Tuning a minibinder against an SGNH/GDSL hydrolase

The binder covered a mostly polar surface of an SGNH/GDSL hydrolase family protein from Eubacteriales, spanning part of a helix, two strands and the loops around them. It was an 88-residue minibinder that met this surface largely with side chains from its own strands. All structures and outcomes described here came from a computational model and remain unverified predictions.

Target sequence: MLLKPQETLLFTGDSVTDCGRNRPVGSGYAGGLGTAYPAYVCASLSLDYPDQDFNILNTAISGDTTRRLLDRWDSDVLAYQPEVLSILIGINDVWRQFDGPGNPKEFILPGEFEANYQELLRLSRPVCRRILLLTPFFMELHSSDPMRAMVDQYADIVRRLAAENDQYLLVDTQKAFDLLLQKRHYMTLASDRVHPNATGHLLIARCVQHALETAEA

Starting binder sequence: MKIVFKPESPEEFSEKFSVEELKELFKDAKFTENEKMALFQFKDPETGEILVKIFAWKDEDGNVYEIDIFGDLSPKLKPDEDIEVIEA

Structure prediction before any mutation:
């Protein structure tokens, strides 16, 4: 088990992680984490490790991109001094390029996504003992779908970055969803291909807890 | 082990458990502060492991409105009129 007694696990990201968490910060005390996978991780750890005292925080903000996340990193992440940090970001960096008339100034192309993510990691390494890098995901099996193809590009950046430092731990959420989607239509996991329902959140939570349990401490 | 904070109102709580009062109460802890919270940590001097972690959450005016405690704080406290330590 990677997470030690009294350590802080902080979840951050966008709408996939936010899901109604309390402001200014979601906490593992009753009702504070929202309804996303952080709440399932907190509940599962509480049952599996009843004699241990973990602090689970959520600072995700719906709609965030890597650019917005970087702008608030000091105040919303580093200030909480998390020993273990979990990052799920990138779908909005992609989605803004697909969902409107398109303002190019708001686009976050792969080069900027990588640079922003590298800076998040650089700032986090002195503070965090370990950092979980969750790939962005899109619940579409057809790999030539234009949005799925771009999400794969950004997920591949995350996979490569996760291999660059022993503090990093990859959580390949796209791979987990792809395996499940071979047997279930995406509408049984989400109302769209981006925002999971309870089943999809539990899948992410199981991937996170498995990573915490199987990683070298 | 339970820690009972005796002030009965949010206003009385924030007065008696201001960040300055908490810094004196936990003077041997590692201290970090920002606009959202004050953080106190008691670490094992031999292993560096966290024995107790304390979050004092602040509102937009800087007033402490909630204290969350992880680990056994009872060895680090002296009971007084505003604090009682009880066995859970």
């Amino acid at each position: 088990m990677l997470l030690k007694p009294q350590e802080t696990l902080l979840f951050t990201g966008d709408s996939v992680t936010d899901c109604g968490r309390n402001r200014p910060v979601g906490s593992g005390y009753a009702g504070g984490l929202g309804t996303a996978y952080p709440a399932y991780v907190c509940a599962s750890l509480s049952l599996d490790y009843p004699d241990q005292d973990f602090n689970i925080l959520n600072t995700a903000i719906s709609g965030d991109t890597t650019r917005r996340l970087l702008d608030r990193w000091d105040s919303d992440v580093l200030a909480y001094q998390p020993e273990v940090l979990s990052i799920l970001i990138g779908i909005n960096d992609v989605w803004r390029q697909f969902d409107g008339p398109g303002n190019p100034k708001e686009f976050i192309l792969p080069g900027e996504f990588e640079a922003n993510y590298q800076e998040l990691l650089r700032l986090s390494r002195p503070v965090c003992r370990r950092i979980l890098l969750l790939t962005p995901f899109f619940m579409e099996l057809h790999s030539s779908d234009p949005m799925r193809a771009m999400v794969d590009q950004y997920a591949d950046i995350v996979r490569r970055l996760a291999a660059e430092n022993d503090q990093y731990l990859l959580v390949d959420t796209q791979k987990a969803f792809d395996l499940l989607l071979q047997k279930r239509h995406y509408m049984t996991l989400a109302s769209d291909r981006v925002h999971p329902n309870a089943t999809g959140h539990l899948l992410i939570a199981r991937c996170v807890q498995h990573a915490l349990e199987t990683a070298e401490a | 082990m339970k820690i009972v904070f005796k002030p009965e109102s949010p206003e009385e709580f924030s007065e008696k458990f201001s960040v300055e009062e908490l810094k004196e109460l936990f003077k041997d802890a590692k201290f970090t502060e920002n606009e959202k919270m004050a953080l106190f940590q008691f670490k094992d001097p031999e292993t560096g492991e966290i024995l107790v972690k304390i979050f004092a959450w602040k509102d937009e005016d800087g007033n402490v409105y909630e204290i969350d405690i992880f680990g056994d704080l009872s060895p680090k406290l002296k009971p007084d009129e505003d604090i009682e330590v009880i066995e859970a």

At the start, the binder's Asn34, Lys36 and Met37 lay against the target helix carrying Ser75, Ala79 and Tyr80, with binder Leu39 and Trp57 alongside. Binder Ile50 and Lys53 met target Gln6, Thr8 and Glu83, while binder Phe70 spread across target Gln6, Tyr29, Asp53, Phe54 and Asn55. Each candidate was made from the running best and compared with it.

The first candidate, Q41N, left predicted binding essentially unchanged. Gln41, on the binder's third strand, only grazed target Glu83, and the shorter asparagine made no lasting contact. There was apparently little to lose, and the starting design remained the running best.

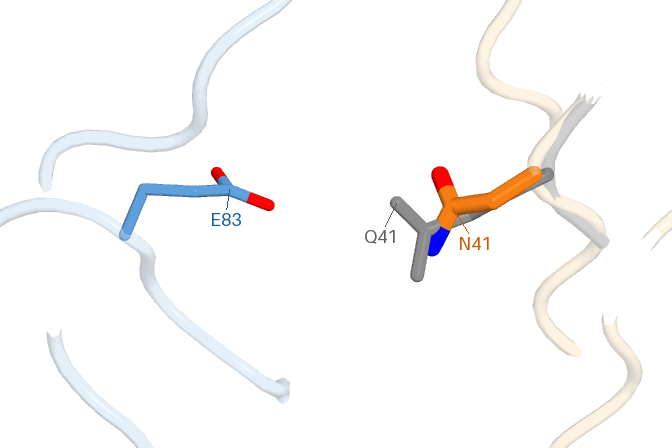
Q41N near target Glu83, with the old side chain in gray, the new one in orange and the target's residues in blue. Dashes in these pictures mark polar contacts in a single prediction; the discussion ignores those that don't recur across predictions.

L73Q brought a predicted loss and was dropped. Neither leucine nor glutamine at this binder loop position held a contact with the target. Elsewhere, binder Lys36 gained packing against target Pro24, while binder Phe70 let go of target Gln6. The polar replacement may have unsettled the loop that follows Phe70, though the contacts offered no direct explanation.

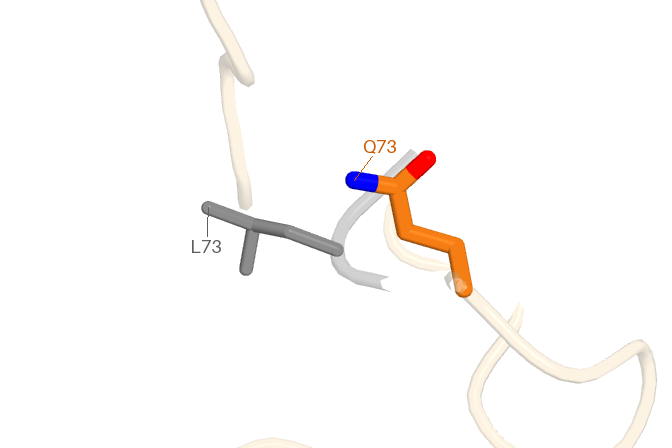
L73Q, with the old binder laid onto the new pose and no target residue near enough to be drawn.

With N34Q, the result was a predicted loss. Asn34, on the binder's second strand, had rested on target Ala79 and hydrogen-bonded to its backbone. With glutamine, the model could not place the binder reliably. Glutamine offers the same amide one carbon farther out, which suggested that reach mattered here, and asparagine stayed.

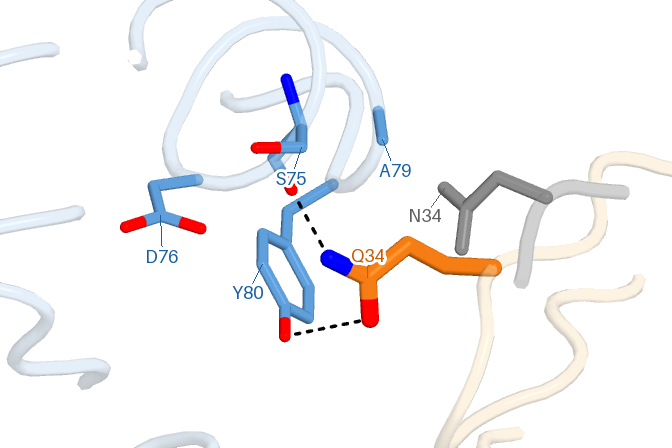
N34Q beside target Ser75, Asp76, Ala79 and Tyr80.

I50V produced a predicted gain and became the running best. Valine kept this binder loop's packing against target Gln6 and Glu83, although the backbone hydrogen bond to Gln6 disappeared. Farther away, binder Lys30 formed a hydrogen bond to target Gln81, and binder Thr32 leaned on Gln81 and bonded to the backbone of target Ala79. Binder Asn34 gave up its own bond to that backbone, and binder Lys36 left target Tyr80. Removing one methyl group perhaps let the binder settle differently and engage more of its second strand.

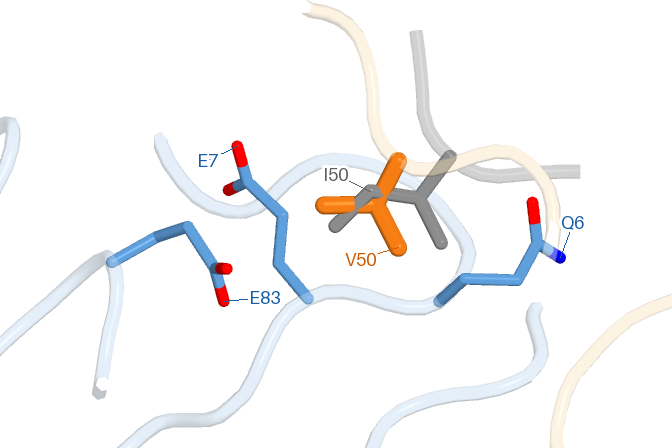
I50V with target Gln6, Glu7 and Glu83.

D68M made no appreciable difference to predicted binding. Asp68, on the binder's fifth strand, by then only brushed target Tyr29, whereas methionine lay against it. A flexible, nonpolar side chain suits an aromatic neighbor, but the added contact brought no evident benefit, and the substitution was not kept.

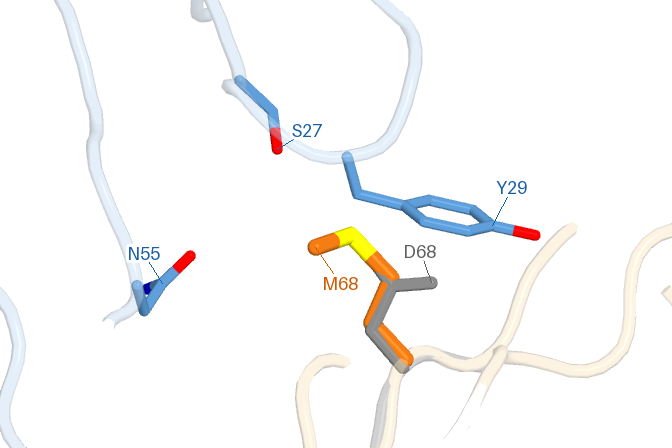
D68M with target Ser27, Tyr29 and Asn55.

D28E/F70W gave a predicted gain, and both substitutions entered the running best. Binder loop position 28 had no stable target contact with either acid. On the fifth strand, Phe70 had touched target Gln6, Asp53, Phe54 and Asn55, and tryptophan retained Gln6 and Asn55. Binder Phe55 also lost its packing on target Asn55, and binder Gly71 its backbone hydrogen bond to target Asp53. A broad indole ring can lie well against amide side chains, but the thinner contacts did not explain the gain, and neither substitution was tested alone.

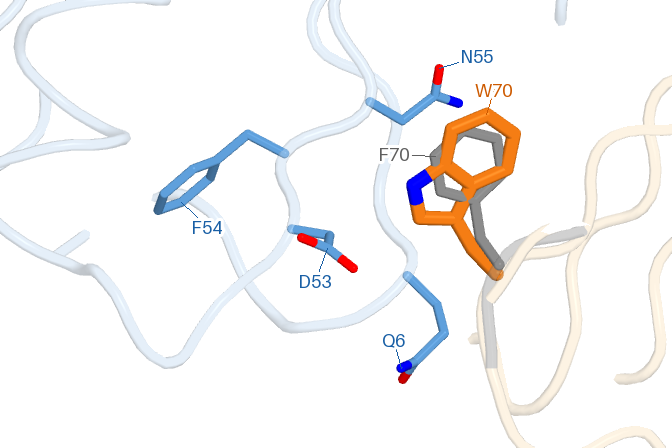
F70W with target Gln6, Asp53, Phe54 and Asn55.

M37F/F55Y led to a large predicted loss. In the running best, Met37 on the binder's third strand sat against target Ala79 and Tyr80, and Phe55 on the fourth touched target Leu57. The candidate had no dependable bound arrangement and was discarded. Both substitutions enlarged side chains at nonpolar contacts, so either might have interfered.

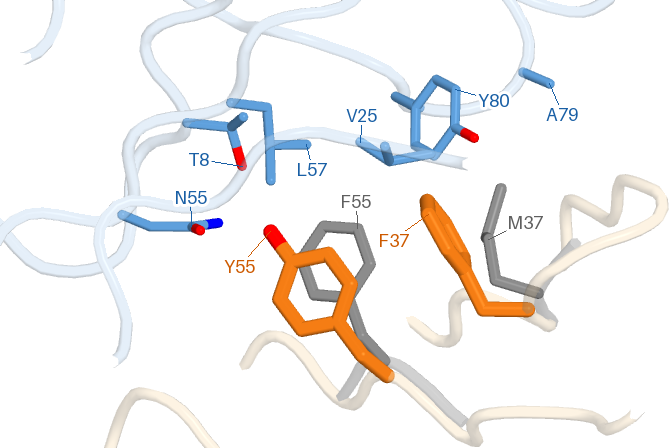
M37F/F55Y laid onto the earlier design's pose, with target Thr8, Val25, Asn55, Leu57, Ala79 and Tyr80.

F55Y alone also caused a large predicted loss. The phenylalanine's contact with target Leu57 gave way to an uncertain placement of the whole binder. Tyrosine adds only a hydroxyl, which may have lacked room or a hydrogen-bonding partner. This substitution was enough to account for the previous result, leaving the effect of M37F unknown.

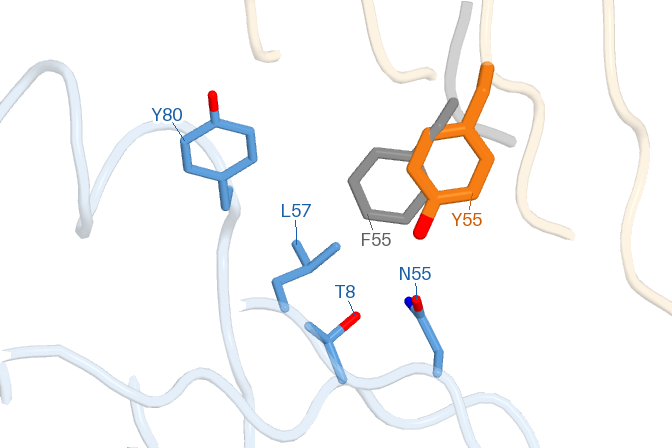
F55Y laid onto the earlier design's pose, with target Thr8, Asn55, Leu57 and Tyr80.

For M37K, the predicted loss was large. Methionine had fitted against target Ala79 and Tyr80, whereas with lysine the model found no convincing complex. Lysine is similarly long and flexible but ends in a charge, which was probably costly to bury against a methyl group and an aromatic ring. Met37 was retained.

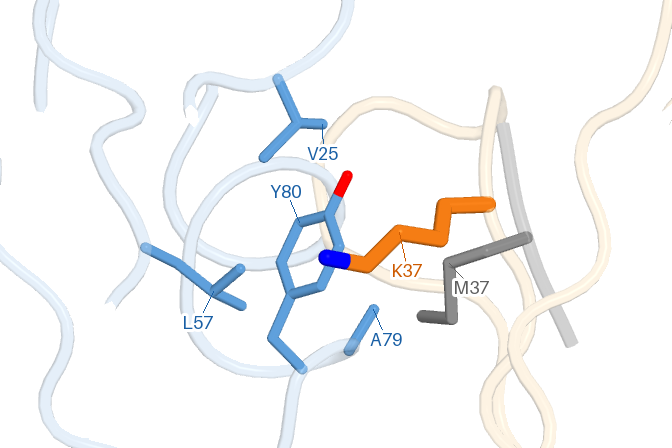
M37K laid onto the earlier design's pose, with target Val25, Leu57, Ala79 and Tyr80.

E33A/N34S resulted in a large predicted loss. Binder position 33 merely skimmed target Ala79 before and after. Asn34, in the running best, packed against Ala79 and hydrogen-bonded to target Tyr80 and the backbone of target Ser75, while serine only rested on Ser75. Binder Val50 also came away from target Gln6 and Glu83. Serine was plausibly too short to reproduce the amide's bonds, although a contribution from E33A could not be excluded. Neither was kept.

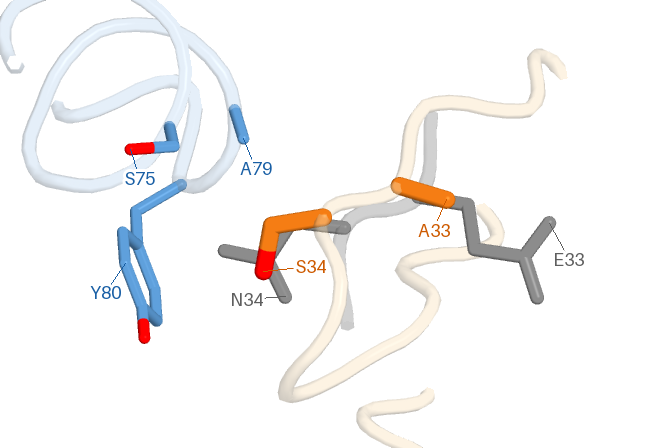
E33A/N34S with target Ser75, Ala79 and Tyr80.

A large predicted loss followed K36L/M37I. Lys36, in a binder loop, had leaned on target Pro24, and Met37 on target Ala79 and Tyr80, but the candidate could not be positioned with confidence. Isoleucine is nonpolar like methionine, yet shorter and branched near the backbone, so it may have fitted poorly. The removal of the lysine could equally have been responsible, and the pair was set aside.

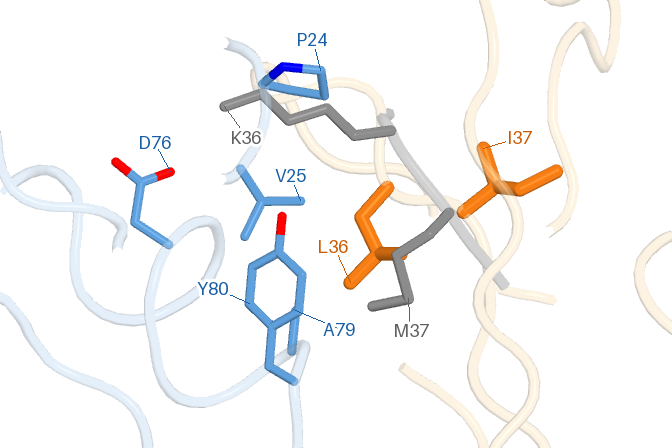
K36L/M37I with target Pro24, Val25, Asp76, Ala79 and Tyr80.

E49Q/K53M came out as a large predicted loss. Binder Glu49, in a loop, had only fleeting contact with target Lys4, while Lys53 on the binder's fourth strand hydrogen-bonded to target Thr8 and formed a salt bridge with target Glu83. No trustworthy complex emerged once both charges were gone. Methionine cannot replace those polar interactions, but the share due to each substitution was unresolved, and both original residues stayed.

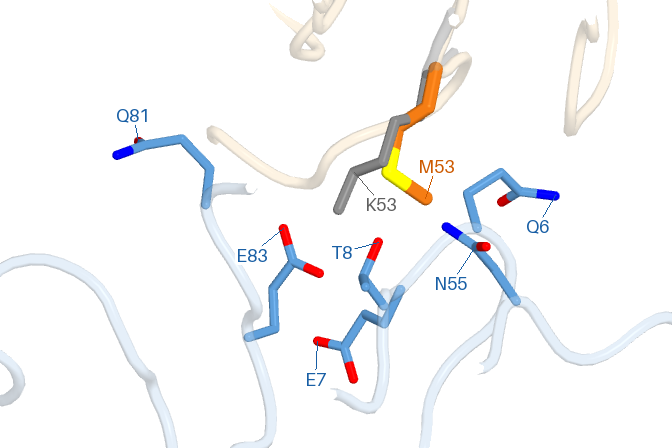
K53M laid onto the earlier design's pose, with target Gln6, Glu7, Thr8, Asn55, Gln81 and Glu83.

N34W/W70L likewise ended in a large predicted loss and went no further. Asn34 had bonded to the target helix, and Trp70 had covered target Gln6 and Asn55. With a bulky ring replacing the small amide and leucine replacing the broad indole, the binder's placement became unreliable. Crowding at one site or a gap at the other could have been the cause.

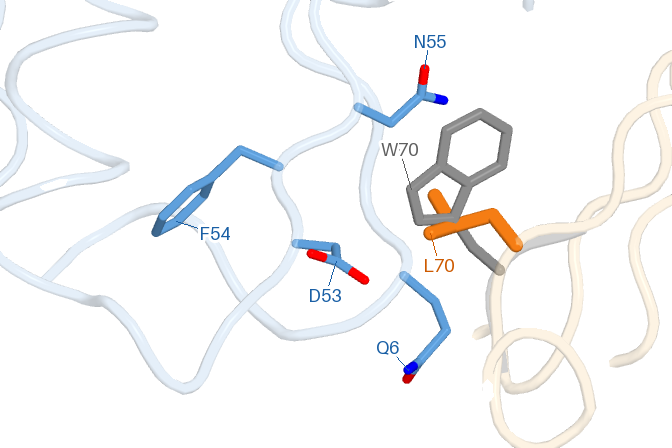
W70L laid onto the earlier design's pose, with target Gln6, Asp53, Phe54 and Asn55.

E49H incurred a large predicted loss. The glutamate's marginal contact with target Lys4 vanished with histidine. Binder Gln41 picked up target Gln81, but binder Val50 lost target Gln6 and Glu83, and binder Phe55 lost target Leu57. The negative charge may have helped hold this loop in place, perhaps through attraction to Lys4. That would also fit the earlier candidate containing E49Q, whose loss therefore could not be pinned on K53M. Glu49 remained.

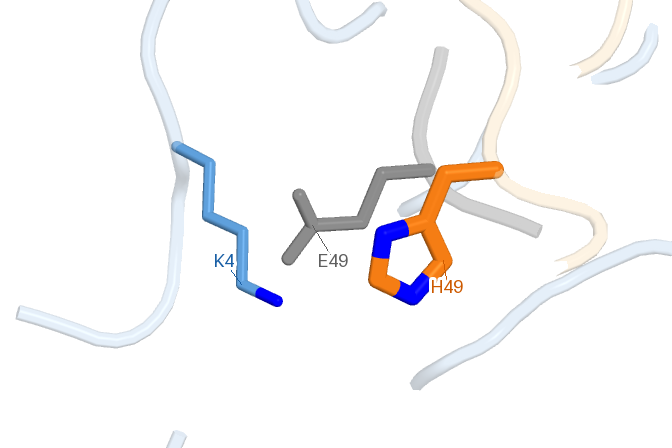
E49H near target Lys4.

K2H yielded a predicted gain and became the running best. Lys2, on the binder's first strand, had touched target Tyr29, and histidine kept that contact while adding target Asp53. Binder Val4 also joined Tyr29, and binder Lys53 gained a hydrogen bond to the backbone of target Gln81, although binder Phe55 lost target Leu57. A compact polar ring plausibly suited a spot bordered by both an aromatic and an acidic side chain.

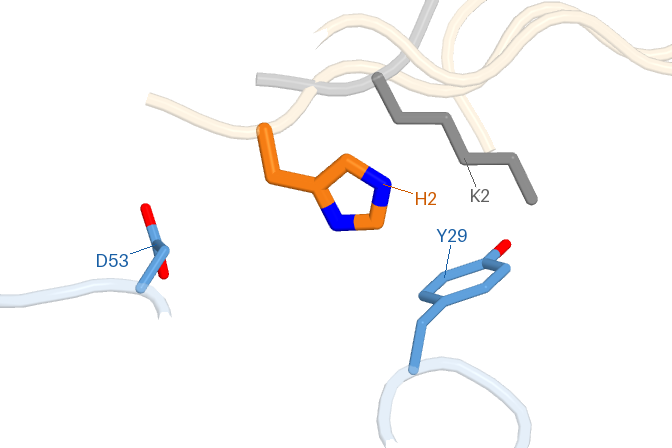
K2H with target Tyr29 and Asp53, the old binder laid onto the new pose.

The best design overall carried K2H/D28E/I50V/F70W. It showed a large predicted gain over the start, with a confidently modelled interface in which binder Trp70 lay against target Asp53, Phe54 and Asn55.

Final binder sequence: MHIVFKPESPEEFSEKFSVEELKELFKEAKFTENEKMALFQFKDPETGEVLVKIFAWKDEDGNVYEIDIWGDLSPKLKPDEDIEVIEA

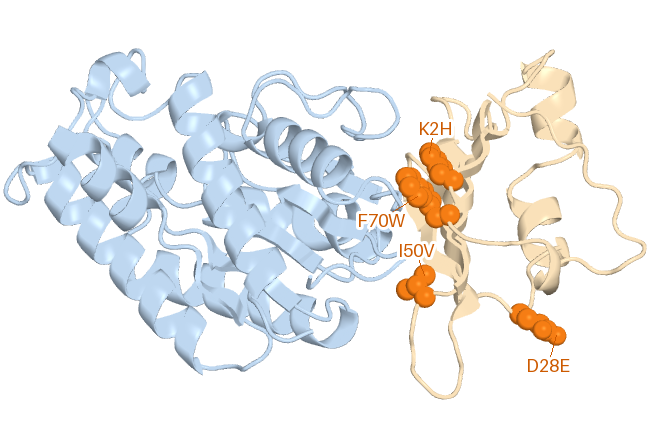
The whole final complex, with the target in pale blue, the binder in pale orange and the side chains that differ from the start as orange spheres.

Around the target's Ala79 and Tyr80, the predictions favored a short amide at binder position 34 and a flexible, uncharged methionine at 37. Binder Lys30, Thr32, Leu39 and Trp57 supported that patch and neighboring target Gln81, though they were never varied. Near target Gln6, Thr8 and Glu83, the preferred arrangement was a small nonpolar Val50 with acidic Glu49 beside it and positively charged Lys53, whose role was inferred mainly from its contacts. Toward target Tyr29, Asp53 and Asn55, the favored design presented rings: histidine at binder position 2 and tryptophan at 70, the latter gained only together with D28E.

The predictions argued against lengthening binder Asn34, placing a charge at 37, adding a hydroxyl to Phe55 or removing the acid at 49. They also favored keeping Leu73, a reminder that a residue with little or no target contact could still matter.